Researcher: How does a binder grip a site where greasy side chains sit among acidic and basic ones, and loops offer backbone groups for hydrogen bonding? That is the problem posed by the translation repressor RelE from Alphaproteobacteria, and the binder is a nanobody.

The target sequence is: MNKPFWKVVFTTKSEKTFFKLEVKVQKQIQGYLRTKIATSMNPRRLGKPLSGKLSGFWRYRVGDYRLICSIQDDELIVLMVTIGHRKDIYH

The starting nanobody is: QVKLEESGGGLVQAGGSLRLSCAASGRTSSIYSTGWFRQTPGKERELVAAIFWRGGRTHYADSVKGRFTISRDNAKSTVYLQMNSLKPEDTAVYYCAASIRNSPKDYWGPGTQVTVSS

Structure prediction before any mutation:
Amino acid sequence: MNKPFWKVVFTTKSEKTFFKLEVKVQKQIQGYLRTKIATSMNPRRLGKPLSGKLSGFWRYRVGDYRLICSIQDDELIVLMVTIGHRKDIYH
Amino acid sequence: QVKLEESGGGLVQAGGSLRLSCAASGRTSSIYSTGWFRQTPGKERELVAAIFWRGGRTHYADSVKGRFTISRDNAKSTVYLQMNSLKPEDTAVYYCAASIRNSPKDYWGPGTQVTVSS
Repeated sequence: MNKPFWKVVFTTKSEKTFFKLEVKVQKQIQGYLRTKIATSMNPRRLGKPLSGKLSGFWRYRVGDYRLICSIQDDELIVLMVTIGHRKDIYH
Repeated sequence: QVKLEESGGGLVQAGGSLRLSCAASGRTSSIYSTGWFRQTPGKERELVAAIFWRGGRTHYADSVKGRFTISRDNAKSTVYLQMNSLKPEDTAVYYCAASIRNSPKDYWGPGTQVTVSS
């Protein structure tokens, strides 16, 4: 099996949030992460940087959900920190 | 800014070897990884091999494992791709690309042609 260059890792909190999502949403997020992010390509080619209190984090969008990540270049890890619905994450 | 230039391509018979070089200049201290990609006409670029600065870890496409070796010389800011046991299927334009810390931008070389005759 091909070993991806970038690895996606969840924090304990984000993992709990992920498994509480509807299975359809879980599949959508997993598909996006596996095909677009956990690859040999620069993970910052997609998504956008965050500012303000979340400066230093990166955000991806999958449907109505936002994935807030810490991209760790030296470890080749995209660390999933927060997963939330777009309405909730702006509150 | 980083500039990349590939060299070492050419024509080689099947079963032969070539060594590609990727020389980097400019702000090379910000590079965290360098990779080799290849492309044939009408197809998307595919990753061949990559090396990153921390720990010298490497990654290879399944199609080249055991035949190709990526390495680097940090003193010269140069990354190499040693290609052994070449096959006609390895014929492509080979590009090196460098990824920069905290940046969405990758830097690419202009590419070098590798042609493997049967």

Modeller: All the structures and binding outcomes here are computed, not measured. The target site includes loop residues Asn2 to Trp6 and Ser40 to Asn42, helical Arg44, Asp73 and Asp74, and Leu76 on a strand. Each mutant is built on, and compared with, the best design so far, called the baseline.

Researcher: Binder Ser33, in CDR1, only grazes target Phe5. What does S33T mean for target engagement?

Modeller: Probably stronger engagement, by the prediction, so it enters the baseline. Thr33 has no steady target contact. Elsewhere, binder Asn102 gains a hydrogen bond to target Arg44, while some packing on target Phe5, Trp6 and Asp74 is lost. The benefit may be indirect.

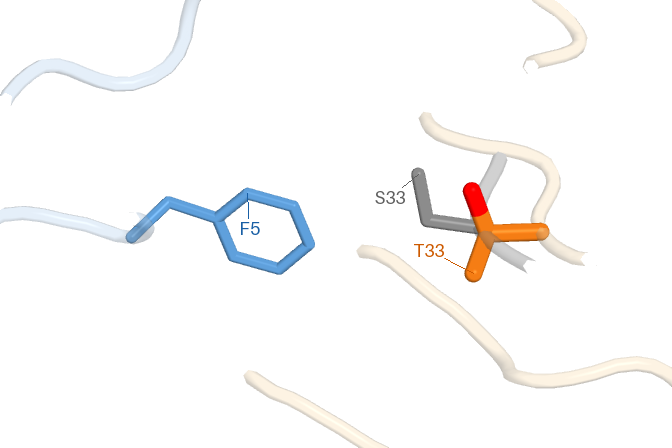
S33T is shown near target Phe5, with the old side chain gray, the new one orange and the target blue. These views use one predicted model apiece and draw its polar contacts as dashes; the discussion ignores those that don't recur across predictions.

Researcher: Next door, binder Tyr32 rests against target Asp73. In which direction does Y32F push binding?

Modeller: Upward, as modelled, and the replacement is kept. Phe32 touches both Asp73 and Leu76 of the target. Without its hydroxyl, the ring probably settles more easily against the leucine.

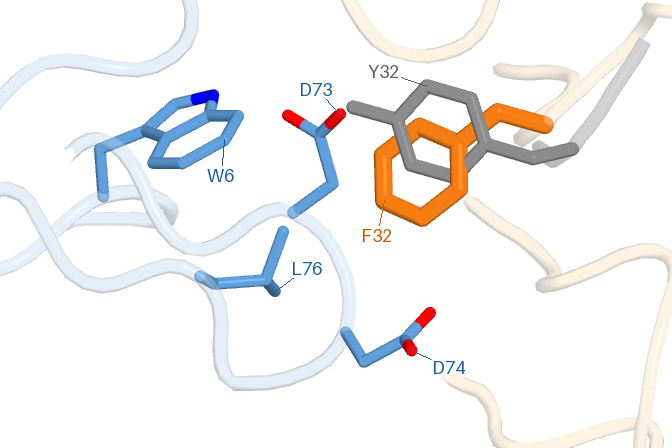
Y32F is shown with target Trp6, Asp73, Asp74 and Leu76.

Researcher: In CDR2, binder Phe52 lies against target Leu76. If I introduce F52Y, does binding go down?

Modeller: Yes, predicted binding drops sharply, so Phe52 stays. The tyrosine contacts and hydrogen-bonds to target Asp74 but leaves Leu76, and binder Leu47 loses target Phe5. A polar bond that competes with water may be poor payment for that nonpolar packing.

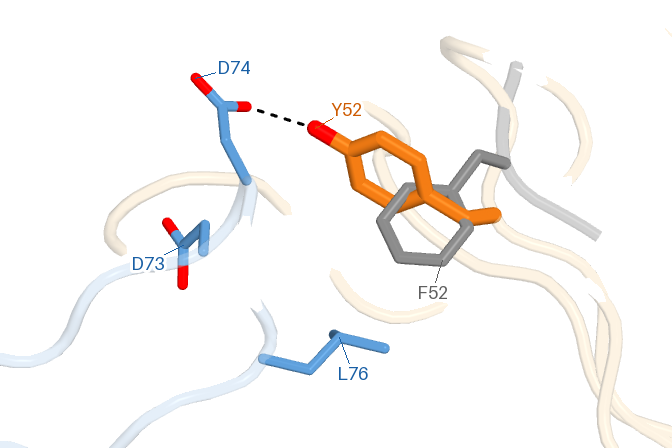
F52Y is shown with target Asp73, Asp74 and Leu76.

Researcher: Binder Pro104, in CDR3, leans on target Arg44 and makes a backbone hydrogen bond to target Asn42. Does P104I tend to improve or spoil binding?

Modeller: It is predicted to spoil it badly, and is dropped. The mutant cannot be placed on the target with confidence, so there are no new contacts to read. Proline's restricted backbone may help hold the loop in shape.

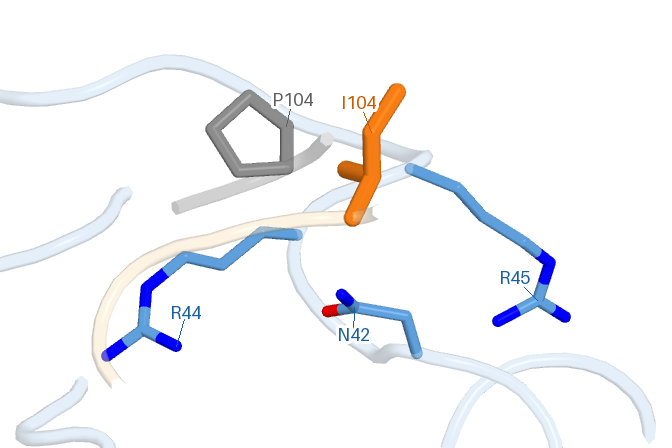
P104I is shown with target Asn42, Arg44 and Arg45.

Researcher: Binder Ser103 also hydrogen-bonds to target Asn42 through its backbone. Does S103G undermine what the baseline does well?

Modeller: Yes, severely in the prediction, and serine stays. The backbone bond survives, so the contacts do not explain the loss. Glycine may leave CDR3 too flexible.

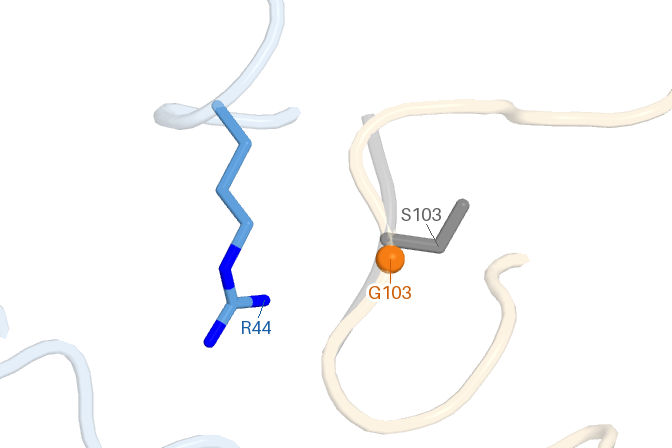
S103G is shown beside target Arg44.

Researcher: Return to binder Phe52, on target Leu76, and predict the consequence of F52R.

Modeller: Much stronger engagement is expected, and this becomes the baseline. The pose shifts, with Arg52 lying against target Phe5 as well as Leu76. Binder Thr33 and Arg57 also reach Phe5, and Arg57 moves its hydrogen bond from the target backbone at Asp74 to that at Pro4. Binder Pro104 gives up its bond to target Asn42. Arginine offers a long chain and a flat end for packing, though the gain may belong to the whole rearrangement.

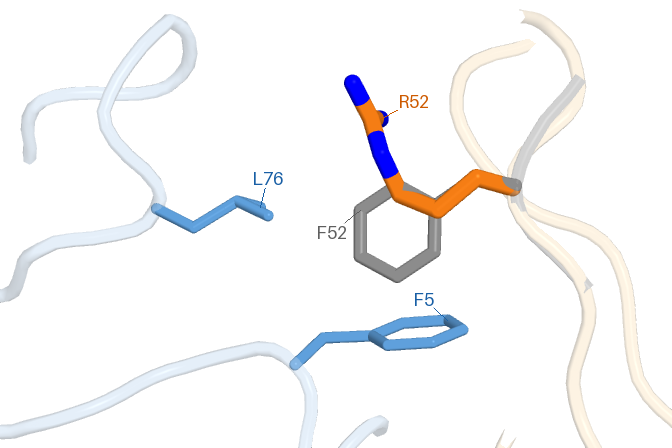
F52R is shown with target Phe5 and Leu76, the old binder laid onto the new pose.

Researcher: Binder His59, in CDR2, now touches target Asn2, Lys3, Pro4, Phe5 and Ser40, and hydrogen-bonds to that serine. Which way does H59I move binding?

Modeller: Steeply downward, as computed, so histidine remains. Ile59 keeps only Phe5, and binder Arg57 lets go of target Pro4 and Phe5. A branched hydrocarbon apparently cannot stand in for a flat, polar ring bridging two target loops.

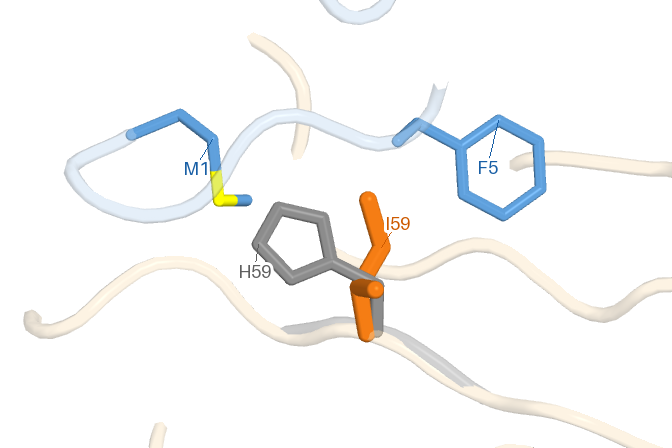
H59I is shown with target Met1 and Phe5, the old binder laid onto the new pose.

Researcher: Binder Arg57 bonds to the backbone of target Pro4 and rests on Phe5. If I introduce R57L, does binding fall?

Modeller: No, predicted binding holds about steady, and the baseline is unchanged. Leu57 loses the hydrogen bond but still meets Phe5, which suggests that packing is the more useful job here.

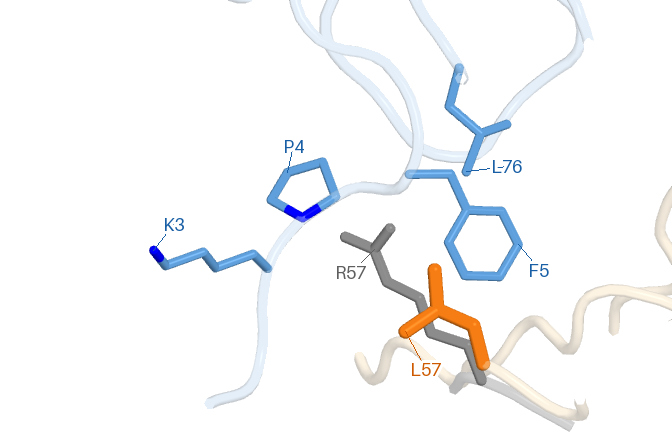
R57L is shown with target Lys3, Pro4, Phe5 and Leu76.

Researcher: Binder Pro104 now sits against target Arg44 and Trp58. Does P104V help or harm binding?

Modeller: It is expected to harm it greatly, and is set aside. As with isoleucine, no reliable pose emerges. Both replacements are hydrophobic, so what is missing is probably proline's ring geometry.

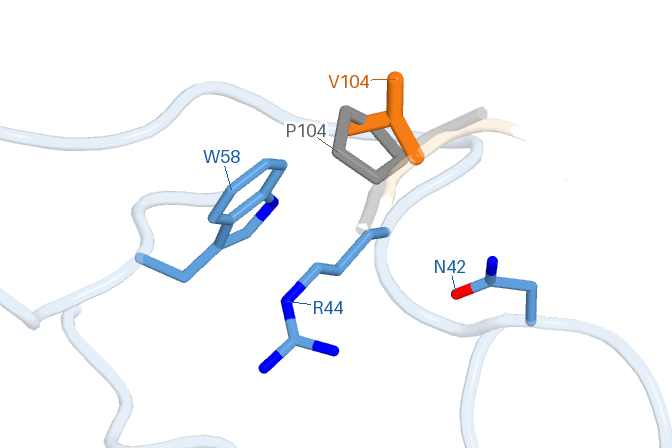
P104V is shown with target Asn42, Arg44 and Trp58.

Researcher: Binder Arg52 spans target Phe5 and Leu76. Does R52K undercut the baseline?

Modeller: Yes, by a large predicted margin, so arginine stays. Lys52 keeps both contacts and adds target Asp74, bonding to its backbone, but binder His59 loses target Lys3 and Pro4, and binder Ser99 loses target Asn42. Positive charge alone seems insufficient; arginine's shape may support a better fit across the interface.

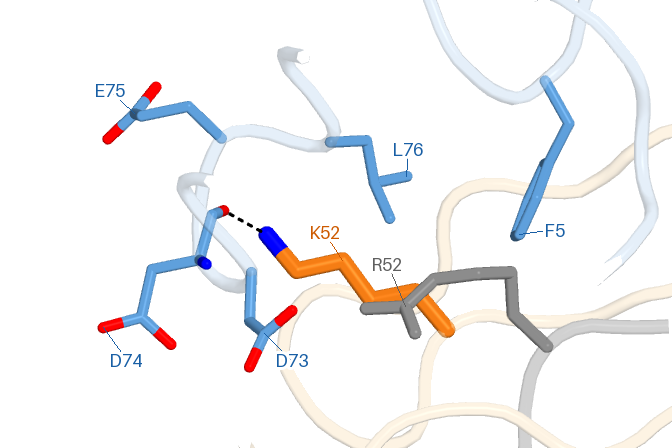
R52K is shown with target Phe5, Asp73, Asp74, Glu75 and Leu76.

Researcher: Binder Ser103 still has its backbone bond to target Asn42. What do you predict for S103V?

Modeller: Probably much weaker engagement, and the mutant is discarded. The modelled bond persists, and binder Pro104 gains one to Asn42 while binder Ser99 loses touch with it. That exchange hardly explains so large a loss, but a branched, nonpolar side chain may sit badly in this loop.

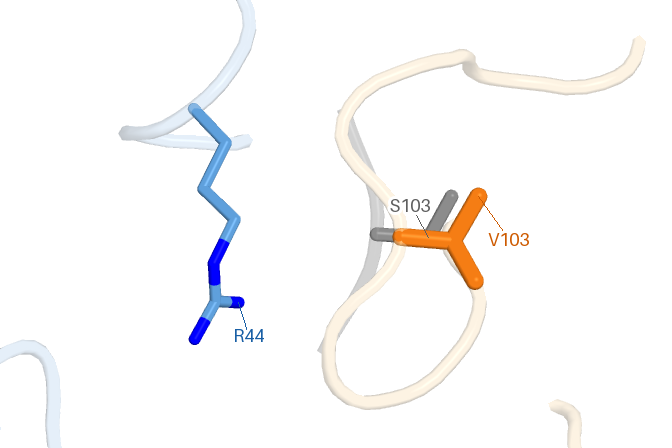
S103V is shown beside target Arg44.

Researcher: Binder Ser99, in CDR3, nestles against target Asn42. Where does S99I send binding?

Modeller: Far downward in the prediction, so serine is retained. No trustworthy bound arrangement is found. Isoleucine may be too bulky for the space beside Asn42.

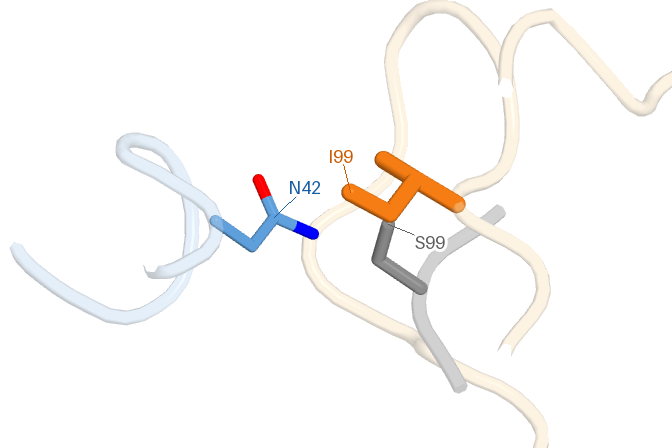
S99I is shown beside target Asn42.

Researcher: If I introduce S103N, where the binder's backbone holds target Asn42, does binding go down?

Modeller: No, it is predicted to stay about level, and the baseline keeps serine. Asn103 preserves the bond, and binder Asn102 gains packing against target Arg44. A neutral, polar side chain seems acceptable here.

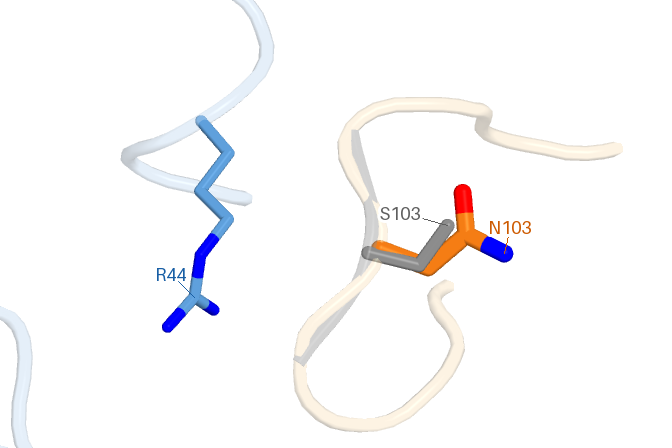
S103N is shown beside target Arg44.

Researcher: Binder Phe32 now touches target Trp6, Asp73 and Leu76. Does the reversal F32Y improve or spoil binding in this pose?

Modeller: It tends to spoil modelled binding, so phenylalanine stays. Tyr32 keeps Leu76 and hydrogen-bonds to the Asp73 backbone, but no longer packs against Trp6 or Asp73. Both comparisons at this position suggest that the plain ring's fit is worth more than a hydroxyl.

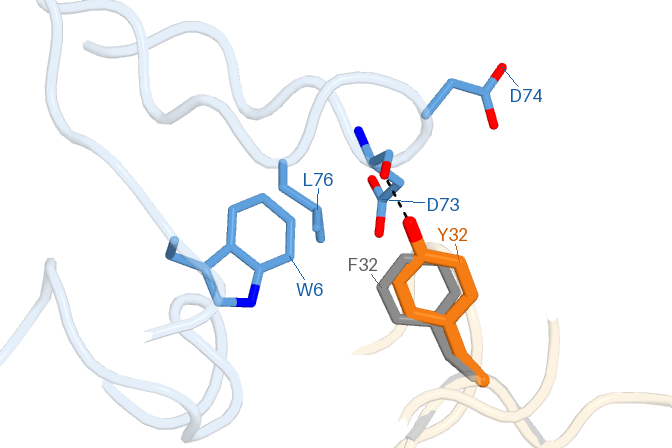
F32Y is shown with target Trp6, Asp73, Asp74 and Leu76.

Researcher: Back at binder Ser99, against target Asn42, does S99Q undermine the baseline?

Modeller: Yes, heavily, as computed, and it is not kept. Gln99 hydrogen-bonds to target Trp6 and the Ser40 backbone, yet binder Arg52 and Arg57 both leave target Phe5, and binder His59 leaves target Asn2. Making room for the longer side chain probably disturbs CDR2's fit.

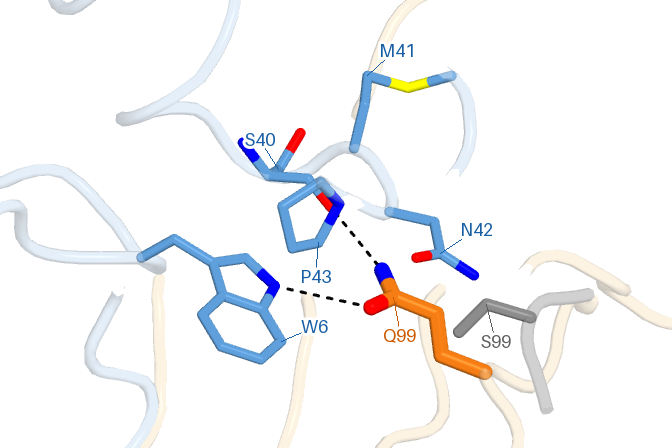
S99Q is shown with target Trp6, Ser40, Met41, Asn42 and Pro43.

Researcher: Binder His59 covers target Asn2 through Phe5 and bonds to Ser40. Predict the consequence of H59T.

Modeller: Much weaker engagement is expected, so the baseline stands. Thr59 touches only Phe5, and a new salt bridge from binder Arg54 to target Asp74 does not compensate. Threonine is polar but probably too short to span both loops.

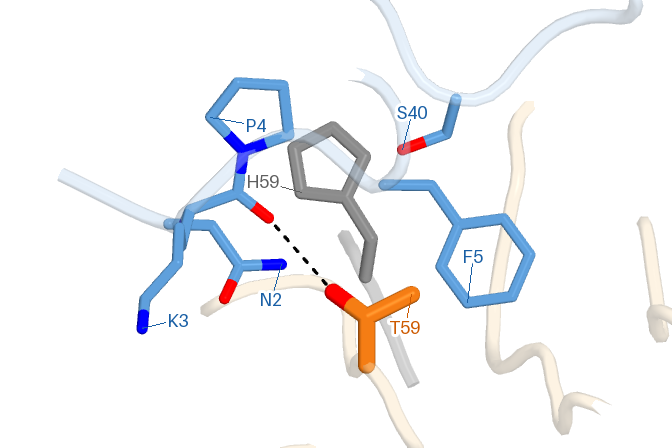
H59T is shown with target Asn2, Lys3, Pro4, Phe5 and Ser40.

Researcher: Binder Arg101, in CDR3, forms a salt bridge with target Asp74. In which direction does R101I push binding?

Modeller: Sharply downward, by the prediction, and arginine is kept. The mutant has no dependable pose. Isoleucine cannot pair with the carboxylate, so the salt bridge may be an anchor for CDR3.

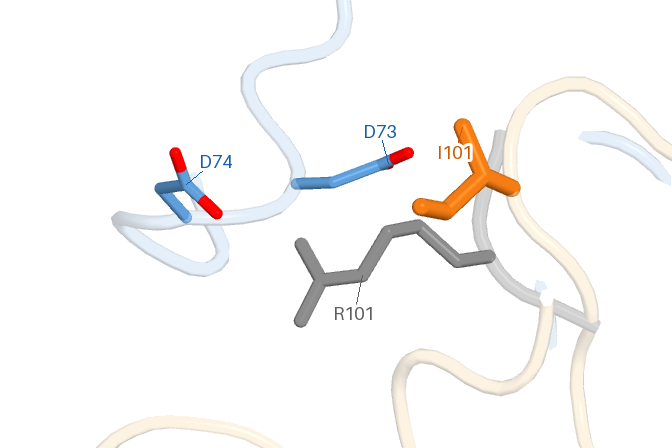
R101I is shown with target Asp73 and Asp74.

Researcher: Take binder His59 again, between target Ser40 and the Asn2 to Phe5 stretch. If I introduce H59F, does binding drop?

Modeller: Yes, predicted binding falls a long way, and histidine stays. Phe59 touches Phe5 and Ser40 but loses the hydrogen bond and the rest of that stretch. CDR3 also sheds packing on target Asn42 and Trp58. The position seems to need histidine's polarity as well as a ring.

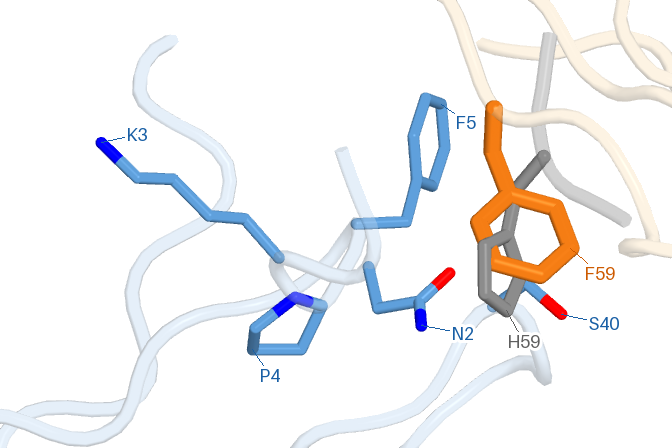
H59F is shown with target Asn2, Lys3, Pro4, Phe5 and Ser40.

Researcher: At binder Ser103, with its backbone bond to target Asn42, does S103D tend to improve or spoil binding?

Modeller: It is predicted to spoil it severely, and is not adopted. The bond remains, but binder Arg57 loses target Pro4 and Phe5, and binder His59 loses target Asn2 while gaining a bond to the Lys3 backbone. Since the similarly sized asparagine is tolerated, the negative charge is the likely cause, even with target Arg44 nearby.

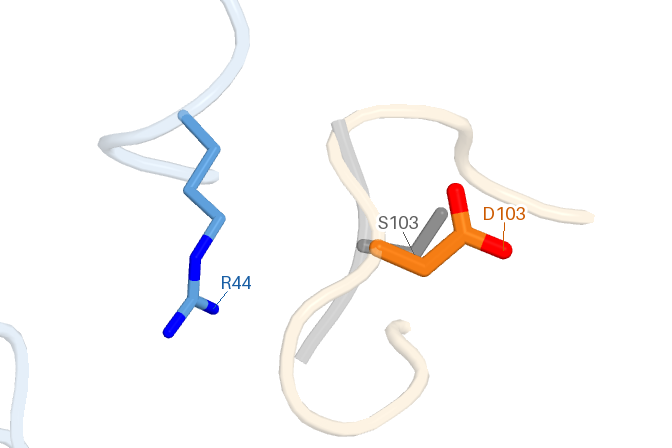
S103D is shown beside target Arg44.

Researcher: Which design comes out best overall?

Modeller: The Y32F/S33T/F52R mutant, which has a confidently modelled interface and is predicted to bind far better than the starting nanobody.

Its sequence is: QVKLEESGGGLVQAGGSLRLSCAASGRTSSIFTTGWFRQTPGKERELVAAIRWRGGRTHYADSVKGRFTISRDNAKSTVYLQMNSLKPEDTAVYYCAASIRNSPKDYWGPGTQVTVSS

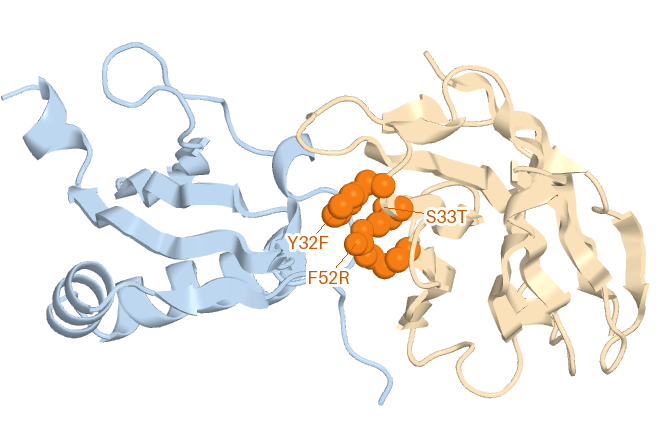
The whole final complex is shown with the target pale blue, the binder pale orange and the Y32F/S33T/F52R side chains as orange spheres.

Researcher: What does this target want from a binder?

Modeller: The predictions favor close packing around target Phe5, Trp6 and Leu76. On the binder, that means phenylalanine over tyrosine at 32, threonine over serine at 33, and arginine at 52, where phenylalanine, tyrosine and lysine all fall short. Binder His59 supplies a compact polar ring linking the target's N-terminal loop with Ser40, while position 57 accepts arginine or leucine against target Phe5.

In the binder's CDR3, they favor a small serine at 99 beside target Asn42, Arg101 paired with target Asp74, a neutral polar serine or asparagine at 103, and Pro104 against target Arg44 and Trp58. They argue against bulk at 99, glycine or negative charge at 103, and branched hydrocarbons at any of those four positions. They also discourage adding a hydrogen bond at the expense of existing packing, a trade that accompanies weaker predicted binding at binder positions 32, 52 and 99.